The target was the transcription antitermination protein NusB from a Rhodospirillaceae bacterium.

Target sequence: MTNNRRQRQLARLAAVQALFQLEANGQTAASVIHEFKEFRLNQATREQEVTSVDRALFSQIVASVDREIRELDTKIEGVLVGGWTILRLDPTSRALLRAACFELKGSSVPARVIIKEYVDIAGGFGGKEETAFVNAALDTLARKIRQEEMSKRAEEGG

Starting minibinder sequence: MLTIEEYERIKKRAEENLKELEEVKKIKEGDDDPEEIVLLKMRIDLLKMQIKAYEKKIEELKKLQ

The predicted pose of the binder on its target:
């Protein structure tokens, strides 16, 4: 696989980290993006020549989630068990679902790819239970947001 | 909003995951895949941030009791 896939993988992981930090510390999106670009992402580059982070994708996810957070949260809450708000989720799962929901809503990346990448991130932070929850939530979100794409894939896979 | 008990549960899970990832990192440090080491370091950093954030939240909630 190419460095581009790894660069995007790292960008999504960094974005989940930044969104978690933004909420935990009460920082602005601009402040968190600046901090990551100046320090955290530069450290990754120094270990480097092999890997860089897709900085454009990172910034897009963090800034867009922050700007669209009410819409994203409404969509996520629509797939949770009745009576649950997004604030009942583990804070990392909340950050992760916000990032993934943004990509499902606004990216041309296939839904299957988005789900796989964020489930992989969940596997690195949570256990099997959390990974299964994220997978089920994202599959349901994709079926609602990407109805036509998900219908075609089921017929072709079937 | 999460309860003190719920925060303690997710904090303990993060601590267990951190221990596991640090063991994986020790094994992988001998490998020629520096991209994987960067990924592991980023995941470890997030777990450390989670633990600190949860500790702070638990302390805040206990003061309100």
């Amino acid at each position: 696989m190419t460095n581009n896939r790894r660069q995007r993988q790292l960008a999504r992981l960094a974005a989940v980290q930044a969104l978690f930090q933004l909420e935990a510390n009460g920082q602005t999106a601009a402040s968190v993006i600046h901090e990551f670009k100046e320090f955290r992402l530069n450290q990754a580059t120094r270990e480097q020549e092999v890997t860089s982070v897709d900085r454009a994708l990172f910034s897009q996810i963090v800034a867009s989630v922050d700007r669209e957070i009410r819409e994203l949260d409404t969509k996520i809450e629509g797939v949770l068990v009745g009576g649950w708000t997004i604030l009942r989720l583990d804070p990392t799962s909340r950050a992760l679902l916000r990032a993934a929901c943004f990509e499902l809503k606004g990216s041309s990346v296939p839904a299957r790819v988005i789900i796989k990448e964020y489930v992989d991130i969940a596997g690195g932070f949570g256990g099997k239970e959390e990974t299964a929850f994220v997978n089920a939530a994202l599959d349901t979100l994709a079926r609602k947001i990407r109805q036509e794409e998900m219908s075609k894939r089921a017929e072709e896979g079937g | 909003m999460l309860t003190i008990e719920e925060y303690e549960r997710i904090k303990k899970r993060a601590e267990e995951n951190l221990k596991e990832l640090e063991e994986v990192k020790k094994i992988k440090e001998g490998d020629d895949d520096p991209e994987e080491i960067v990924l592991l370091k980023m995941r470890i950093d997030l777990l450390k941030m989670q633990i600190k954030a949860y500790e702070k939240k638990i302390e805040e909630l206990k003061k309100l009791q």

All structures and binding outcomes described here were computed rather than measured.

The first mutant, E6P/R13D, changed two residues in the binder's first helix, where E6 formed a salt bridge with target R88 and R13 another with target D90. Put simply, the pair was predicted to make the binder stick far less tightly. No reliable complex emerged. Proline may have disrupted the helix, and aspartate may have repelled D90.

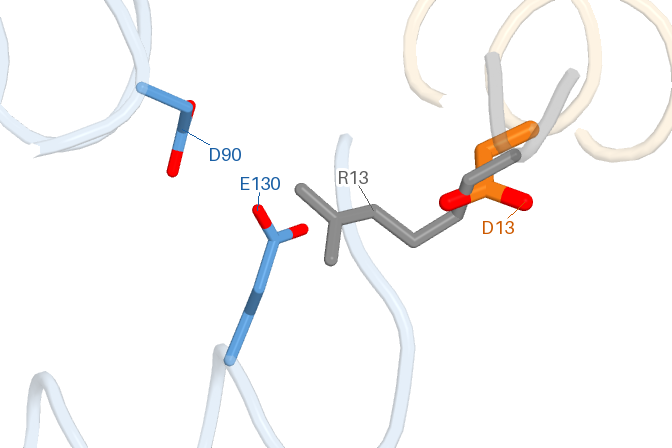
R13D near target D90 and E130, with the old side chain gray, the new one orange and target residues blue. Each close-up shows one of several predicted models, with close polar atoms joined by dashes; only those that persist from model to model count as bonds in the text.

M49N replaced a second-helix methionine that lay against target F20. Predicted binding after M49N was about the same. The asparagine only grazed target Q17, F20 and R40, suggesting that the methionine's packing had contributed little.

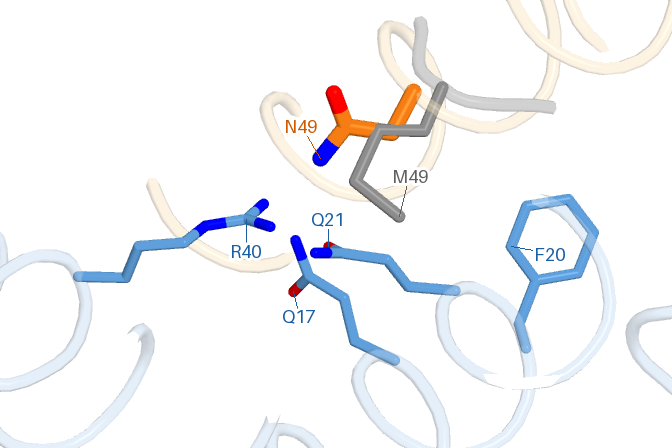
M49N beside target Q17, F20 and R40.

E6K/Y54R reversed the charge facing target R88 and replaced a second-helix tyrosine resting on target F20 and P91. In our computational screen, it was predicted to weaken binding greatly. K6 found no lasting partner, while R54 formed a salt bridge with target D90 and a hydrogen bond with T92. These apparently could not offset the lost aromatic packing, the charge reversal, or both.

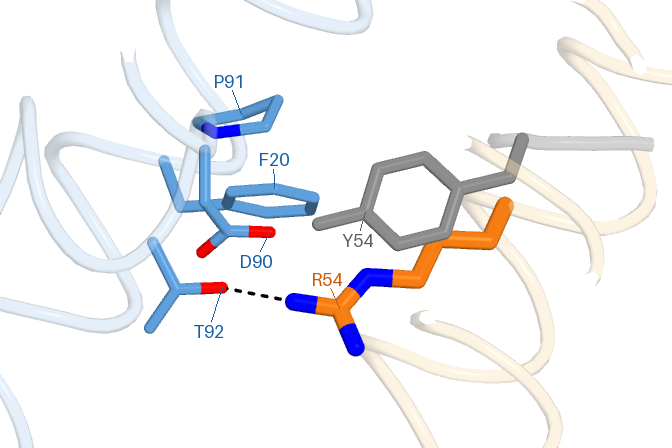
Y54R with target F20, D90, P91 and T92.

E6A removed the salt bridge to target R88 on its own. The sequence containing it was predicted to bind about as tightly as before, although alanine made no steady contact. The bridge therefore seemed dispensable, and its loss alone was unlikely to explain the earlier setbacks.

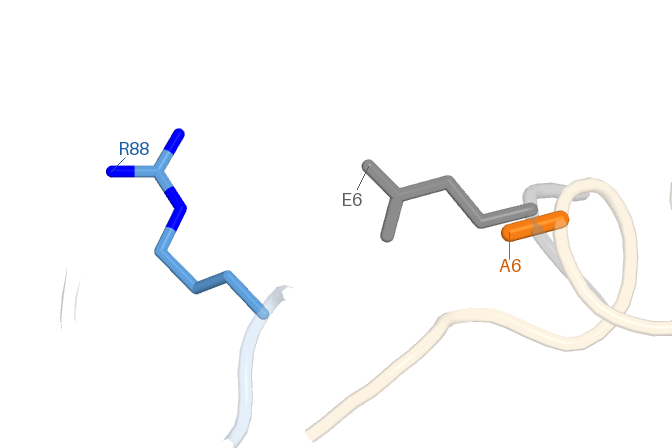
E6A opposite target R88.

E6Q/Q50I neutralized the same glutamate and replaced a second-helix glutamine touching target F20 and T92. This combination loosened the binder's predicted hold. Q6 had no stable partner, and I50 touched target T92 and F125 but left F20. Since E6A had been tolerated, the branched isoleucine was the likelier cause.

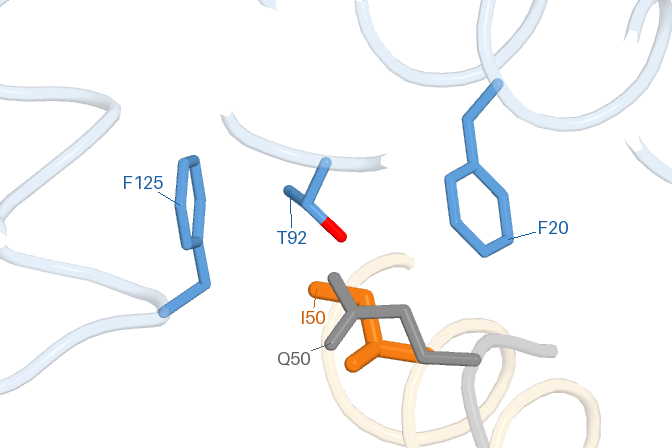
Q50I among target F20, T92 and F125.

E35L, near the start of the second helix, replaced a glutamate that paired with target R6, hydrogen-bonded to T51 and touched V50. Modelled binding afterwards was essentially the same. Leucine lay against target N3, R6, V50 and S52, while binder D33 took over the salt bridge to R6, perhaps compensating.

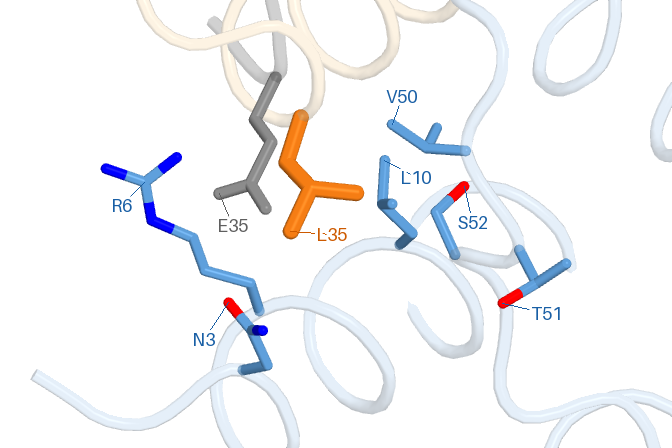
E35L with target N3, R6, V50, T51 and S52.

L21M/L39I/Q50N spanned both helices: L21 had brushed target G124, L39 had rested on target L10, and Q50 on target F20 and T92. The screen predicted weaker binding. M21 settled against G124 and I39 added target R6, but N50 lost T92. The shorter side chain at position 50 may have been responsible, though it was not tested alone.

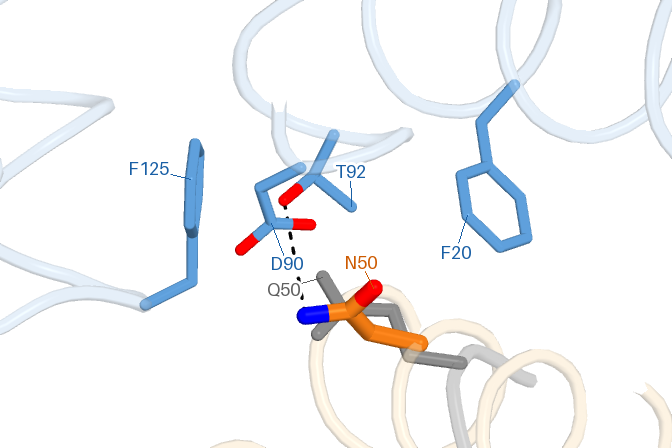
Q50N near target F20, T92 and F125.

E35R/K41D reversed two second-helix charges, which had paired with target R6 and E47 respectively. This sequence bound with roughly unchanged tightness in the prediction. Both salt bridges disappeared, leaving R35 hydrogen-bonded to target N3. Such bridges can be worth little when water competes for the charges, which may have applied here.

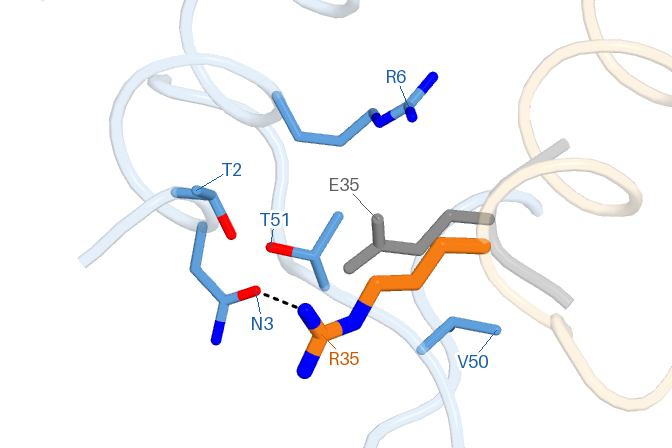
E35R beside target N3, R6, V50 and T51.

V38N/M42H/A53L altered the second helix's hydrophobic face. V38 had touched target L10 and A44, M42 target L10, L13, A14 and Q17, and A53 target F20. In short, the binder was predicted to stick far less tightly. It could not be placed confidently on the target. Burying polar groups near L10 was a plausible cause, as was crowding by the larger leucine.

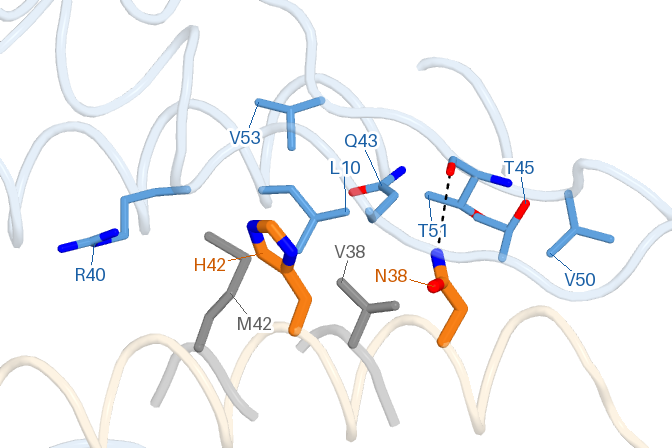
V38N/M42H with target L10, R40, T45 and V53.

P34A/L46M replaced a proline at the start of the second helix, touching target V50, and a mid-helix leucine against target Q17 and F125. Computed binding after these mutations was stronger, and this became the best design so far. A34 touched target Q48, while M46 kept the leucine's partners and also reached target L13 and A14. Flexible methionine may have filled that hydrophobic site better, although P34A could also have contributed.

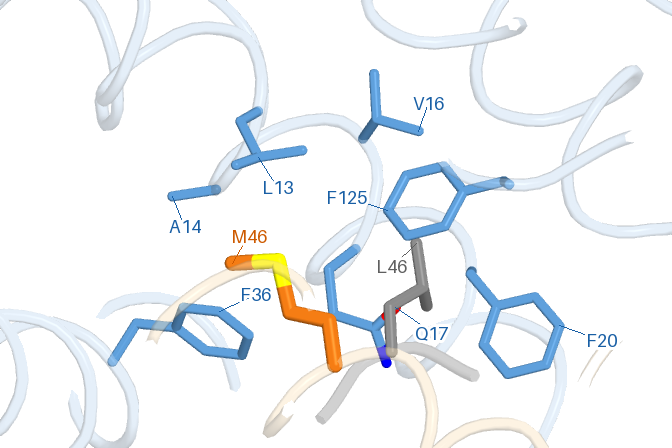
L46M among target L13, A14, Q17 and F125.

On that background, E35D/R43L shortened the acid paired with target R6 and replaced a second-helix arginine lying on target L13. Our screen predicted little change in binding. D35 lost the salt bridge but hydrogen-bonded to target T51, and L43 touched target L13, G124 and F125. The gains and losses may have cancelled out.

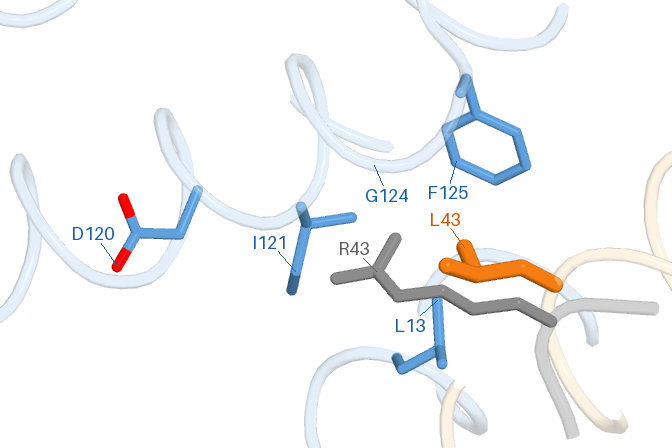
R43L beside target L13, G124 and F125.

M1R/L2F changed the binder's N-terminal loop, where M1 skimmed target L87 and L2 rested on target R88 and P91. The resulting sequence was predicted to bind more loosely. R1 still only skimmed L87, while F2 lay across target L89, D90 and P91. Binder I10 lost its contact with D90, suggesting that the bulky ring had displaced it.

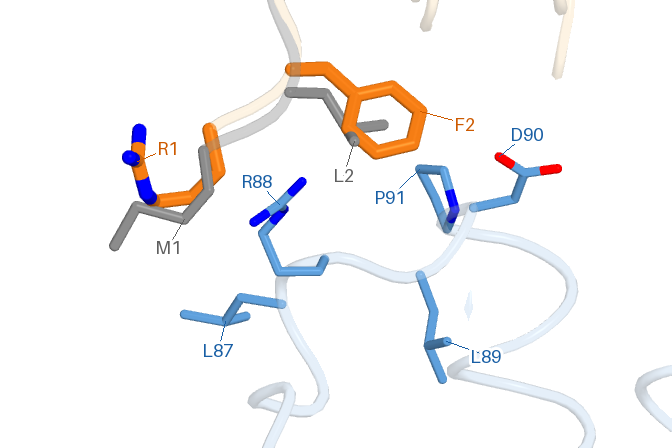
M1R/L2F along target L87 to P91.

R43T put a small polar residue in place of the arginine against target L13. The binder was expected to stick much as before. Threonine touched target G124 and F125 instead, so this position appeared to need neither length nor positive charge.

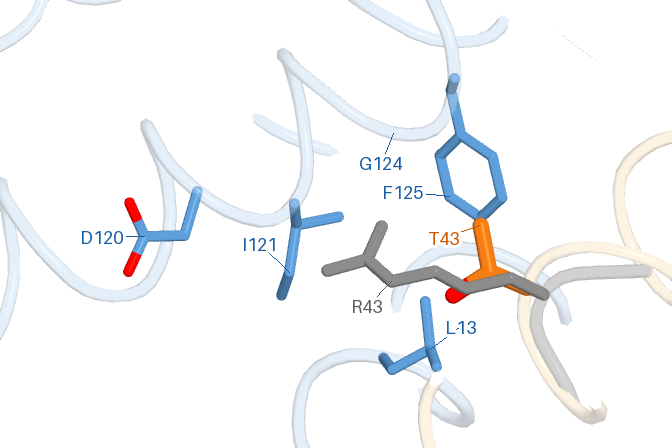
R43T near target L13, G124 and F125.

I10L/M46L changed a first-helix contact with target D90 and reverted the methionine touching target L13, A14, Q17 and F125. Predicted binding remained about the same. Binder L10 kept D90, while L46 gave up L13 and A14 but gained target T92. This cast doubt on methionine as the sole source of the earlier improvement.

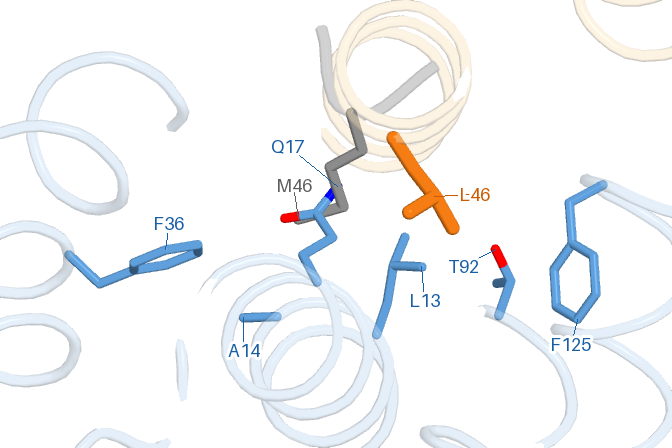
M46L with target L13, A14, Q17, T92 and F125.

M46I/L47I replaced that methionine and the neighboring leucine, which leaned on target F125. In the screen, the pair was predicted to leave binding largely unchanged. I46 retained target L13, Q17 and F125, whereas I47 made no persistent contact. Position 46 seemed to accept several aliphatic shapes.

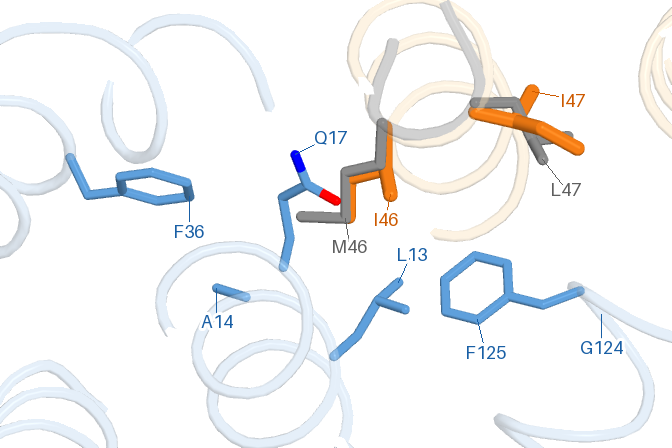
M46I/L47I beside target L13, Q17 and F125.

N17K/M49T/Q50F involved both helices. N17, in the first, had hydrogen-bonded to the backbone of target F125. M49 by then touched target Q21 and R40, and Q50 hydrogen-bonded to target Q17 while contacting F20, T92 and F125. The sequence containing all three mutations was predicted to bind more tightly and became the best design so far. K17 bonded to the backbone of target G123 and touched G124, T49 and binder D45 both bonded to Q17, and F50 sat among F20, T92 and F125. An aromatic ring plausibly suited the two target phenylalanines while its neighbors satisfied Q17, but no mutation was isolated.

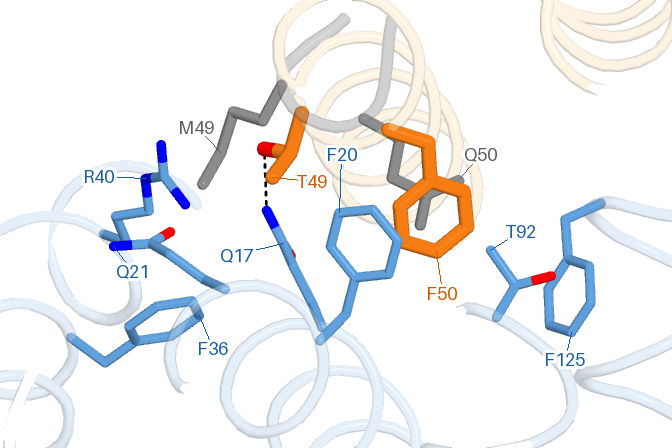
M49T/Q50F with target Q17, F20, R40, T92 and F125.

Y7V/K17T shortened two first-helix residues of that design: Y7, which grazed target P91, and K17, which reached target G123 and G124. Put simply, the predicted grip became far weaker. V7 made no steady contact, and T17 lost the backbone hydrogen bond, only brushing target G124 and F125. Threonine was probably too short, though removing the tyrosine might also have unsettled the binder's fold.

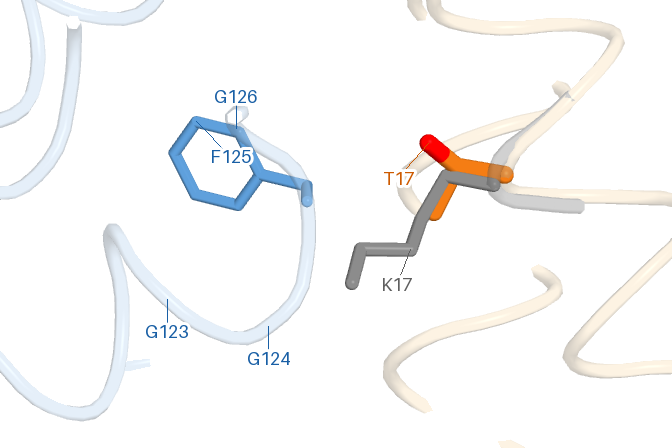
K17T near target G123, G124 and F125.

E35L was then tried in the newer background, where the glutamate paired with target R6 and touched T51. Binding after E35L was predicted to be weaker. Leucine met target N3, R6 and S52, but binder A34 lost target V50 and binder V38 lost T51. No substitute salt bridge appeared this time, which may explain why a previously tolerated mutation now carried a cost.

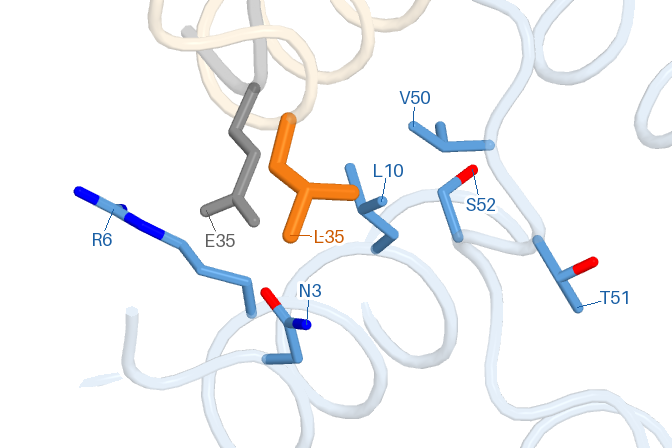
E35L beside target N3, R6, V50, T51 and S52.

Y54F removed the hydroxyl from the ring resting on target F20 and P91. Our computational screen predicted stronger binding, and the mutation was kept. F54 held both partners and added target T92, while binder I10 regained target D90. The less polar ring probably fitted more closely against this largely hydrophobic patch.

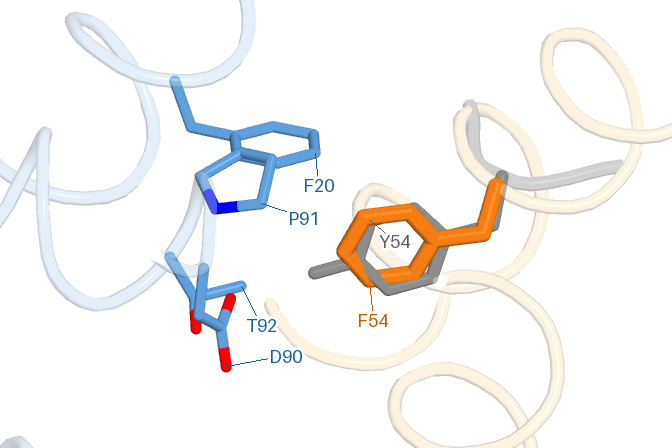
Y54F with target F20, D90, P91 and T92.

The best design overall carried N17K/P34A/L46M/M49T/Q50F/Y54F. It was predicted to bind far more strongly than the starting design, with a confidently modelled interface.

Final sequence: MLTIEEYERIKKRAEEKLKELEEVKKIKEGDDDAEEIVLLKMRIDMLKTFIKAFEKKIEELKKLQ

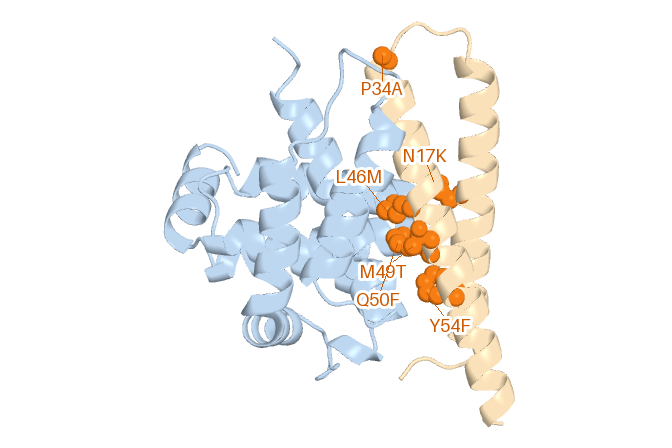
The whole final complex, with the target pale blue, the binder pale orange and side chains that differ from the start as orange spheres.

The predictions favored a hydrophobic face along the binder's second helix: V38, L39 and M42 around target L10, an aliphatic residue at 46 against target Q17 and F125, and phenylalanines at 50 and 54 over target F20, P91 and T92. Of the improvements, only Y54F was isolated. Beside this face, binder D45 and T49 supplied polar partners for target Q17 and R40, and an acid near target R6 helped in the later background. On the first helix, the favored design kept R13 facing target D90 and E130, with K17 long enough to reach the backbone of target G123. Binder positions 6, 41 and 43 were more forgiving.

The changes to avoid, mostly inferred from combined mutations, were proline within the first helix, an acid at 13, threonine at 17, polar residues at 38 and 42, isoleucine or asparagine at 50, arginine at 54 and a bulky ring at 2.